# A minibinder against a Treponema PsbP C-terminal domain-containing protein

The starting design was a 63-residue minibinder with two helices and two strands, set against a PsbP C-terminal domain-containing protein from Treponema.

Target sequence: MKRFLSILFFAFIFMTYLSAQDYYTDDFKDFTFEMPDGWETTNYPGLKYKIICGDSVKGYNQNMIFISEEISASIDEVVEEYITGKEDTAGLISGSKIISHGKFENNYNIESRKLIMEVSDEKNILKQYFYLFRHNNILYICAATLPDDTNAEIVEMLDASMKTFQIFNKKEEE

Starting design: MSEKMKELMKELKELLKKQKERGNKQQISLTLITHRGPITAVADPEDIEEISKIFEKMEKVLQ

Folding the sequences together gives this model.
């Protein structure tokens, strides 16, 4: 009886640890990260990338998107283009503004930057959190878009999620 | 900004104007990442596919 109860207790604890973290892996399996708690991948017909959605706040779904592309520019050159170019091509929502930018410490020592923008229109004020990672001439960009007054705990969850961002070599599926 | 990009921006703005007239309350952002920064539209779910097609055209113009 005591051994059975102990085994059941350890199994329960082990199962809760395993079920607490969901991971996102892209279609080519070259990167992964721990998803923010309660966020889910959503596929929209006609959209070429997946959207990861959180809760709906004020009629707006919190979301993240991910892209990658080959690039010869340095990560600092990319950030500089975002800062200087925003007035020319940035945002259909008026009022795009750089809030901050800088180095981002990732758990795997990937060359990383974080950039925060504010976008607004007559109805919405949103913050966009850009996490940039550069490895082997590939730039990976996560863009999280949240209402401007989002709880700081959710923003901390995004940072924690992106700290787990990991890049690995492509492998053939078979 | 090229003349083709200006036309695409105008097309997108007209779509978003029609969207605003409908008054839907559930929305999501769509973001096109460009070398000069993001282009963001707050979209009704029913317009996501059309906005995505406009973004694809913009990508081709920007390379």
């Amino acid at each position: 009886m005591k051994r059975f109860l102990s085994i059941l207790f350890f199994a329960f604890i082990f199962m809760t640890y395993l079920s607490a973290q969901d991971y996102y892996t892209d279609d080519f399996k070259d990167f992964t990260f721990e998803m923010p708690d309660g966020w889910e991948t959503t596929n929209y017909p006609g959209l070429k990338y997946k959207i990861i959605c959180g809760d709906s706040v004020k009629g707006y779904n919190q979301n993240m998107i991910f892209i990658s592309e080959e690039i010869s520019a340095s990560i600092d050159e990319v950030v500089e283009e975002y800062i200087t170019g925003k007035e020319d091509t940035a945002g259909l929502i008026s009022g795009s503004k750089i809030i901050s930018h800088g180095k981002f410490e990732n758990n795997y020592n990937i060359e990383s930057r974080k950039l925060i923008m504010e976008v607004s229109d007559e109805k919405n004020i949103l913050k966009q959190y850009f996490y940039l990672f550069r490895h082997n001439n590939i730039l990976y960009i996560c863009a999280a878009t949240l209402p401007d007054d989002t709880n700081a705990e959710i923003v901390e969850m995004l940072d924690a999620s992106m700290k787990t961002f990991q890049i690995f070599n492509k492998k053939e599926e078979e | 900004m090229s003349e083709k990009m200006k036309e695409l921006m105008k097309e997108l703005k007209e779509l978003l104007k029609k969207q605003k007239e409908r008054g839907n309350k559930q929305q999501i952002s769509l973001t096109l990442i460009t070398h000069r920064g993001p282009i963001t539209a707050v979209a009704d779910p029913e317009d996501i596919e059309e906005i995505s097609k406009i973004f694809e055209k913009m990508e081709k113009v920007l390379q």

All structures, and all judgments of whether a mutation helped, hurt or preserved binding, were computed rather than measured. Residues belong to the binder unless marked as the target's.

The strands lay across a largely hydrophobic surface. I33 packed against target I67, F130 and I141, P38 met target M117 and F130, and T31 and T40 hydrogen-bonded to target Q128. The first helix rested on target L92, with K20 forming a salt bridge to target E122. The second helix lay along the target loop from Y44 to L47.

## The strands and adjoining loops

With H35I's position, the loop between the strands, altered by H35->I and R36->N, and the second strand by V42->E, predicted binding stayed flat. N36 gave up the arginine's salt bridges to target E81 and D88, while I35 made only glancing contact. E42 traded target I93 for Y60 and sat near the like-charged target D121. Extra packing by I33 may have offset these costs. The starting design was retained.

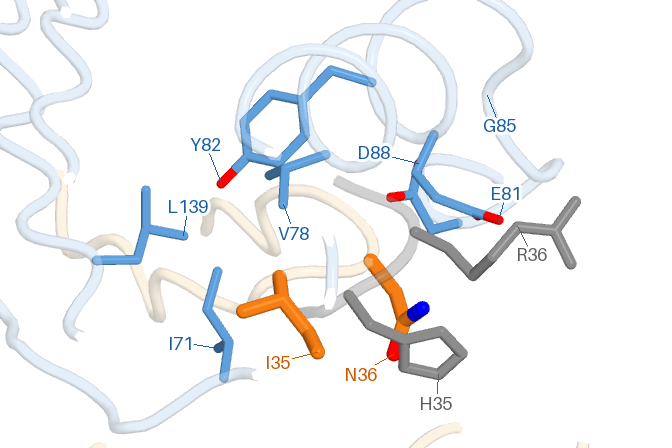
R36->N and H35->I near target E81, Y82 and D88, with old side chains gray, new ones orange and target residues blue. Here and below, any dashes link polar atoms that lie close in one sampled model; the text follows the consensus of the predictions, so the two can differ.

Following M9->Y in the first helix and K25->T and Q27->N in the next loop, the modelled complex showed essentially unchanged binding. Y9 rested on target L92 as methionine had, and T25 lost only a faint touch on target G59. N27 preserved the hydrogen bonds to target G59 and N61, which ran between backbones and needed no particular side chain. None of these mutations was kept.

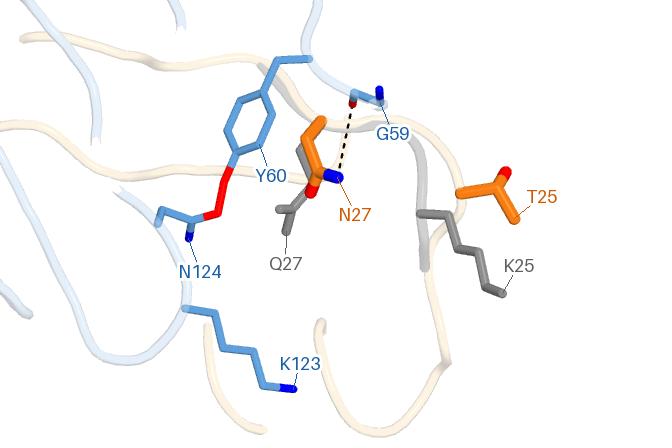
Q27->N and K25->T beside target G59, Y60, K123 and N124.

Next came P38->F and V42->P in the second strand, which enhanced predicted binding. F38 kept the proline's contacts with target M117 and F130 and extended to target Y82 and V119. P42 held target I93 and added target D121, while the T34 backbone gained a hydrogen bond to target Y82. The aromatic ring plausibly filled the hydrophobic patch better, although this design did not separate the two mutations. Both were carried forward.

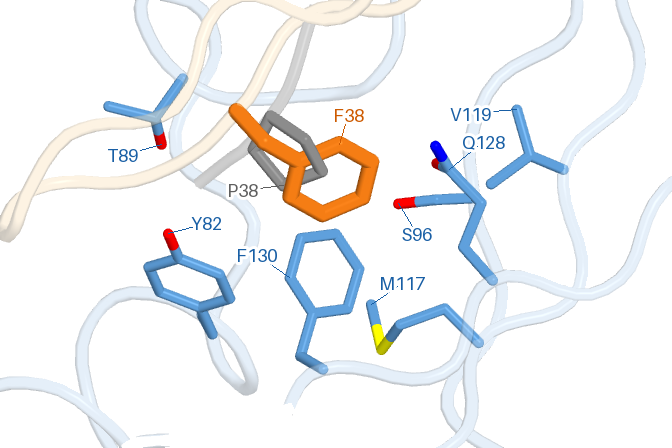
P38->F among target Y82, M117, V119 and F130.

The I39->R variant was predicted to bind about as well as the best design so far. This second-strand position still leaned on target L92, and the arginine added a hydrogen bond to the backbone of target G91. Its long aliphatic stem apparently substituted for isoleucine, but the extra bond brought no clear benefit, and I39 stayed.

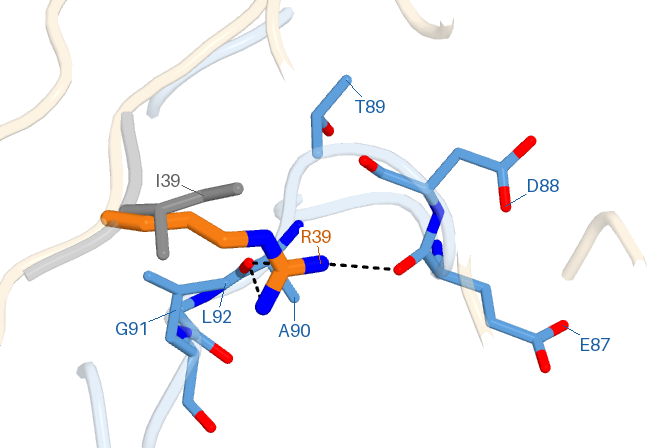
I39->R beside target T89, G91 and L92.

When I28->G was applied just before the first strand, predicted binding went up. Isoleucine had packed against target Y44, I51, N61 and N63, whereas glycine only grazed target Y60 and N61. However, the Q27 backbone gained a hydrogen bond to target N61, S29 regained one to target N63, and binder P45 met target Y44. Glycine's small size and flexibility may have let its neighbours settle more favorably. G28 joined the best design so far.

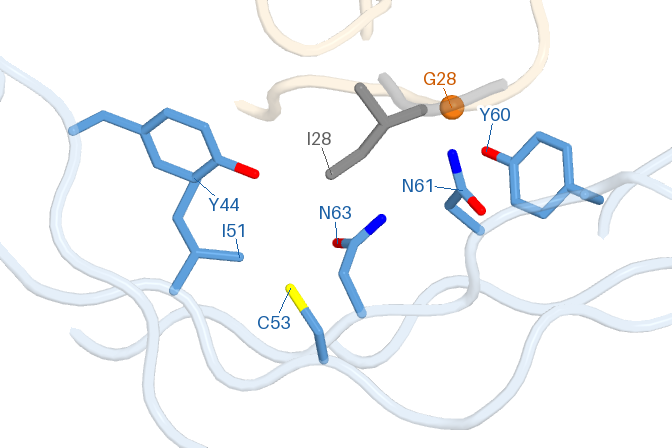
I28->G near target Y44, I51, N61 and N63.

## The hydrophobic centre and the binder's periphery

Following F38->I in the second strand, with E49->I and E59->D in the second helix, the complex showed severely impaired predicted binding. Previously, F38 had nestled among target Y82, M117, V119, Q128 and F130, E49 had brushed target P45, and E59 had formed a salt bridge with target K48. The variant could not be placed reliably, so no new contacts could explain the loss. It was discarded.

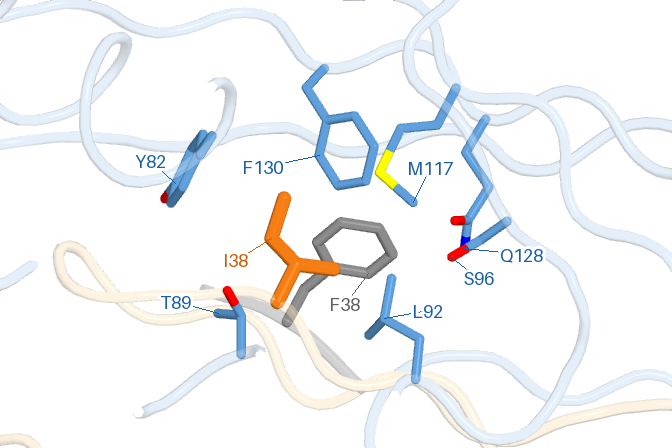
F38->I with target Y82, M117, Q128 and F130.

Q63->E, at the binder's C terminus, diminished predicted binding and was dropped. Neither side chain made lasting contact with the target, and the only contact gained was between I39 and target T89. The mutation added a negative charge, but the contacts did not explain the decline.

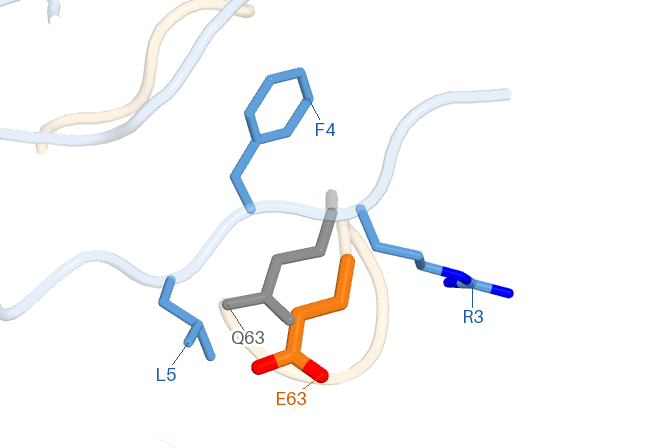
Q63->E with target R3, F4 and L5.

The variant carrying Q27->R and F38->P was predicted to bind far worse. R27 kept the loop's backbone hydrogen bonds to target N61. Proline still touched target Y82, M117 and F130 but no longer reached target V119 or Q128, and H35 lost its hold on target E69 and I71. Removing the aromatic ring was the likelier cause, though it was not tested alone. Neither mutation was kept.

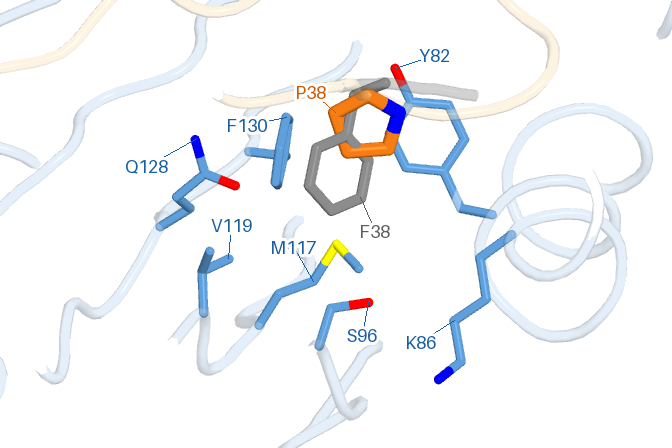
F38->P among target Y82, M117, V119, Q128 and F130.

When G28->R, T31->W and L62->Y were applied, predicted binding fell sharply, and the design was set aside. Beforehand, T31 in the first strand had hydrogen-bonded to target Q128, G28 had skimmed the surface, and L62 in the second helix had lacked a stable target partner. No trustworthy bound arrangement emerged afterwards. Crowding at position 28 or 31, or loss of the threonine hydroxyl, could have been responsible.

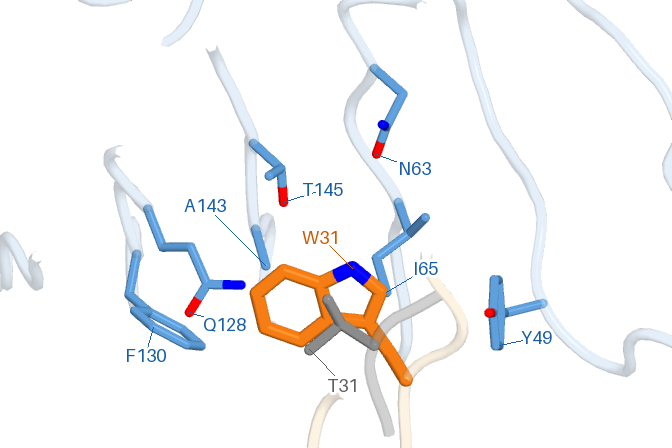
T31->W near target N63, I65, Q128 and F130.

Following I33->V in the first strand, the modelled complex showed impaired binding. Valine, shorter by a methylene group, kept contact with target I65, I67 and I141 but fell short of target A143. F38 also lost target V119. This hydrophobic patch seemed to favor the reach of isoleucine, which was retained.

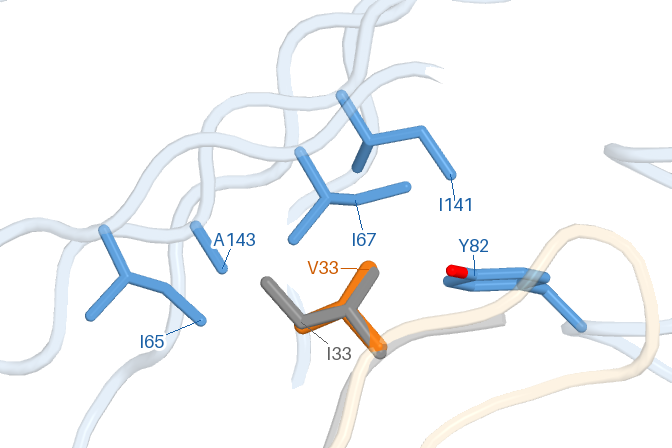
I33->V against target I65, I67, I141 and A143.

## The helices and neighbouring contacts

L16->I was examined in the first helix, and it reduced predicted binding. Leucine had made no persistent target contact, while isoleucine packed against target I93. Elsewhere, binder P45 parted from target Y44. A beta-branched side chain generally suits a helix less well, which may have outweighed the new contact. L16 stayed.

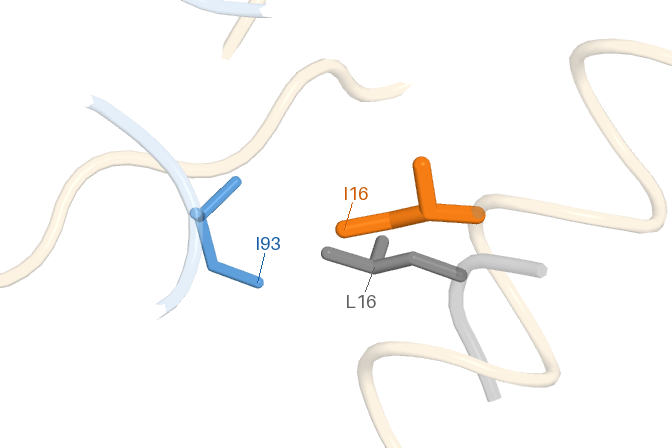
L16->I beside target I93.

The variant combining F38->P with P45->I in the second helix was expected to bind far worse. Position 38 again lost target V119 and Q128, and I45 did not keep the proline's contact with target Y44. Backbone hydrogen bonds from Q27 to target N61 and from H35 to target E69 also disappeared. The repeated decline with P38 pointed toward the phenylalanine, although I45 may have contributed. Both mutations were dropped.

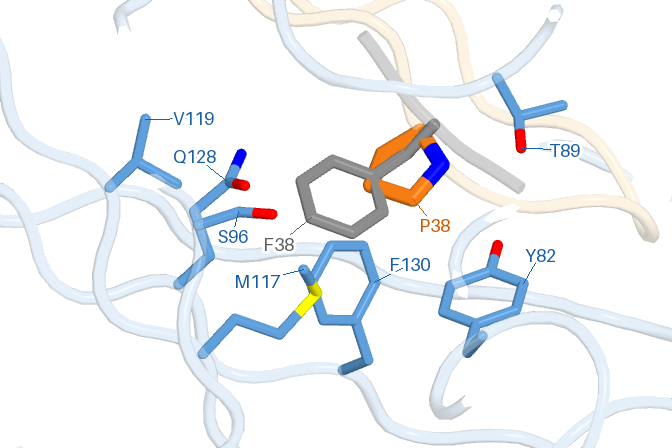
F38->P near target Y82, T89, M117, V119 and F130.

With F38->M and I39->Y in the second strand and E59->Q in the second helix, predicted binding went down steeply. The replaced residues had respectively occupied the patch around target F130, leaned on target L92 and paired with target K48. The variant's position on the target was too uncertain to show which change mattered, and none was carried forward.

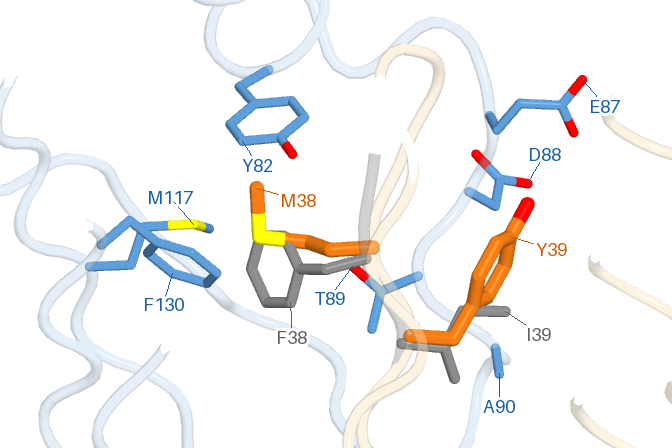
F38->M and I39->Y near target Y82, T89, M117 and F130.

Following K25->M in the loop after the first helix, computed binding was greatly impaired. In the best design so far, K25 had made a backbone hydrogen bond to target K123, whereas methionine made no lasting contact. H35 also lost its backbone bond to target E69, and binder P45 left target Y44. Lysine may have helped position the loop, and it was retained. Any such role seemed to depend on context, since K25->T had been tolerated alongside other mutations before that bond formed.

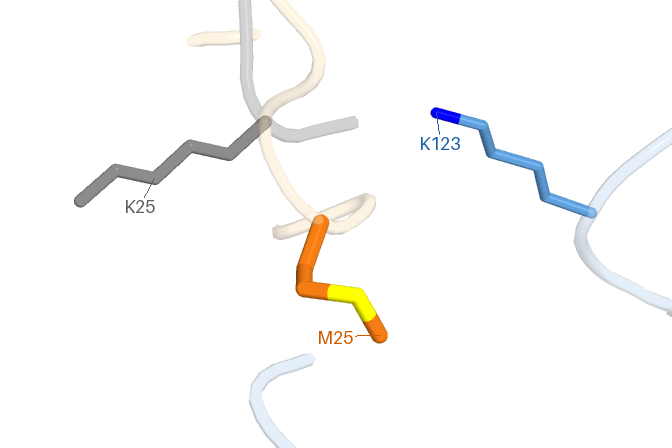
K25->M beside target K123.

L32->F in the first strand was examined with S52->N and E59->R in the second helix, and together they enhanced predicted binding. Serine had only brushed target G46 and L47, while the longer asparagine hydrogen-bonded to the backbone of the former and packed against the latter. Position 32 had no stable target contact before or after, and R59 gave up the salt bridge to target K48. N52 offered the most visible explanation, though its effect was not isolated. All three mutations were carried forward.

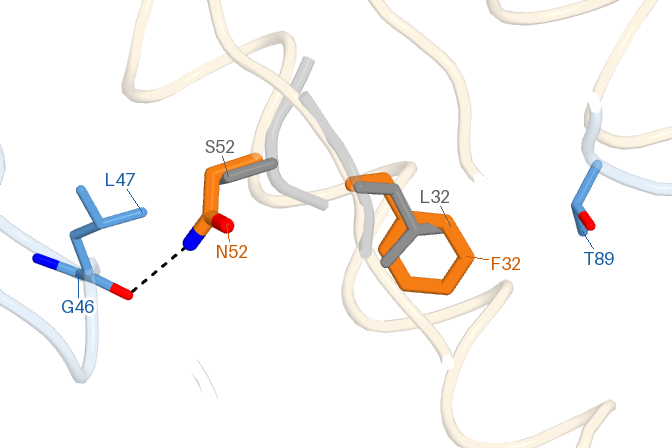
S52->N and L32->F with target G46, L47 and T89.

The S2->H variant was predicted to bind about as well as the best design so far. Neither residue at this position near the N terminus engaged the target, consistent with the lack of effect. S2 was retained.

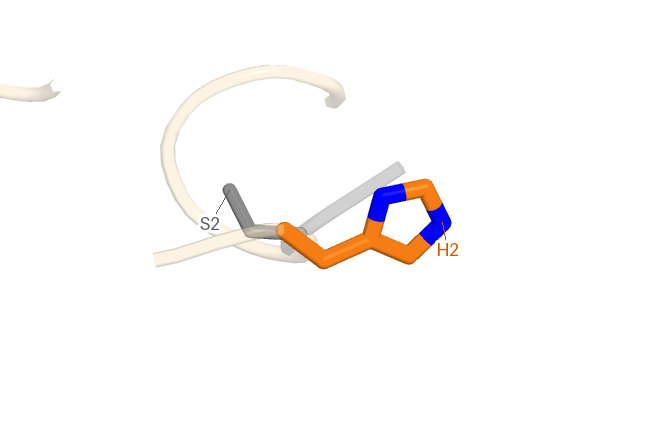
S2->H, with no target residue close enough to be drawn.

## The whole interface

The best design overall combined I28->G, L32->F, P38->F, V42->P, S52->N and E59->R. It had a confidently modelled interface and was predicted to bind far better than the starting design.

Final design: MSEKMKELMKELKELLKKQKERGNKQQGSLTFITHRGFITAPADPEDIEEINKIFEKMRKVLQ

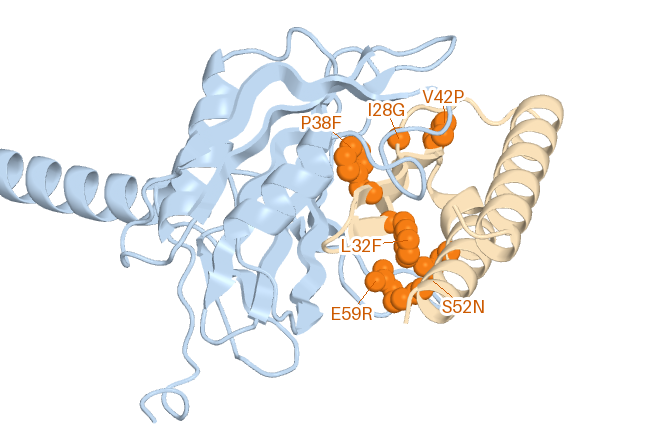
The final complex, with the target pale blue, the binder pale orange and side chains that differ from the start as orange spheres.

The predictions favored a well-filled hydrophobic centre: isoleucine at position 33, long enough to reach target A143, and phenylalanine at 38, against target Y82, M117 and F130. Every design that replaced F38 fared far worse, although each carried other mutations too.

Around this centre, the favored design used hydroxyl side chains, with S29 bonding to target Y60 and N63, and T31 and T40 to target Q128. H35 bonded to target E69, N52 reached the backbone of target G46, and K20 paired with target E122, though none of these was tested alone. Before the first strand, the predictions preferred glycine to isoleucine at 28 and lysine to methionine at 25.

They argued against shortening I33, replacing F38, or introducing isoleucine at 16 or glutamate at 63, and more tentatively against bulk at 31. An added contact at position 16 or 39 was not enough by itself to improve predicted binding.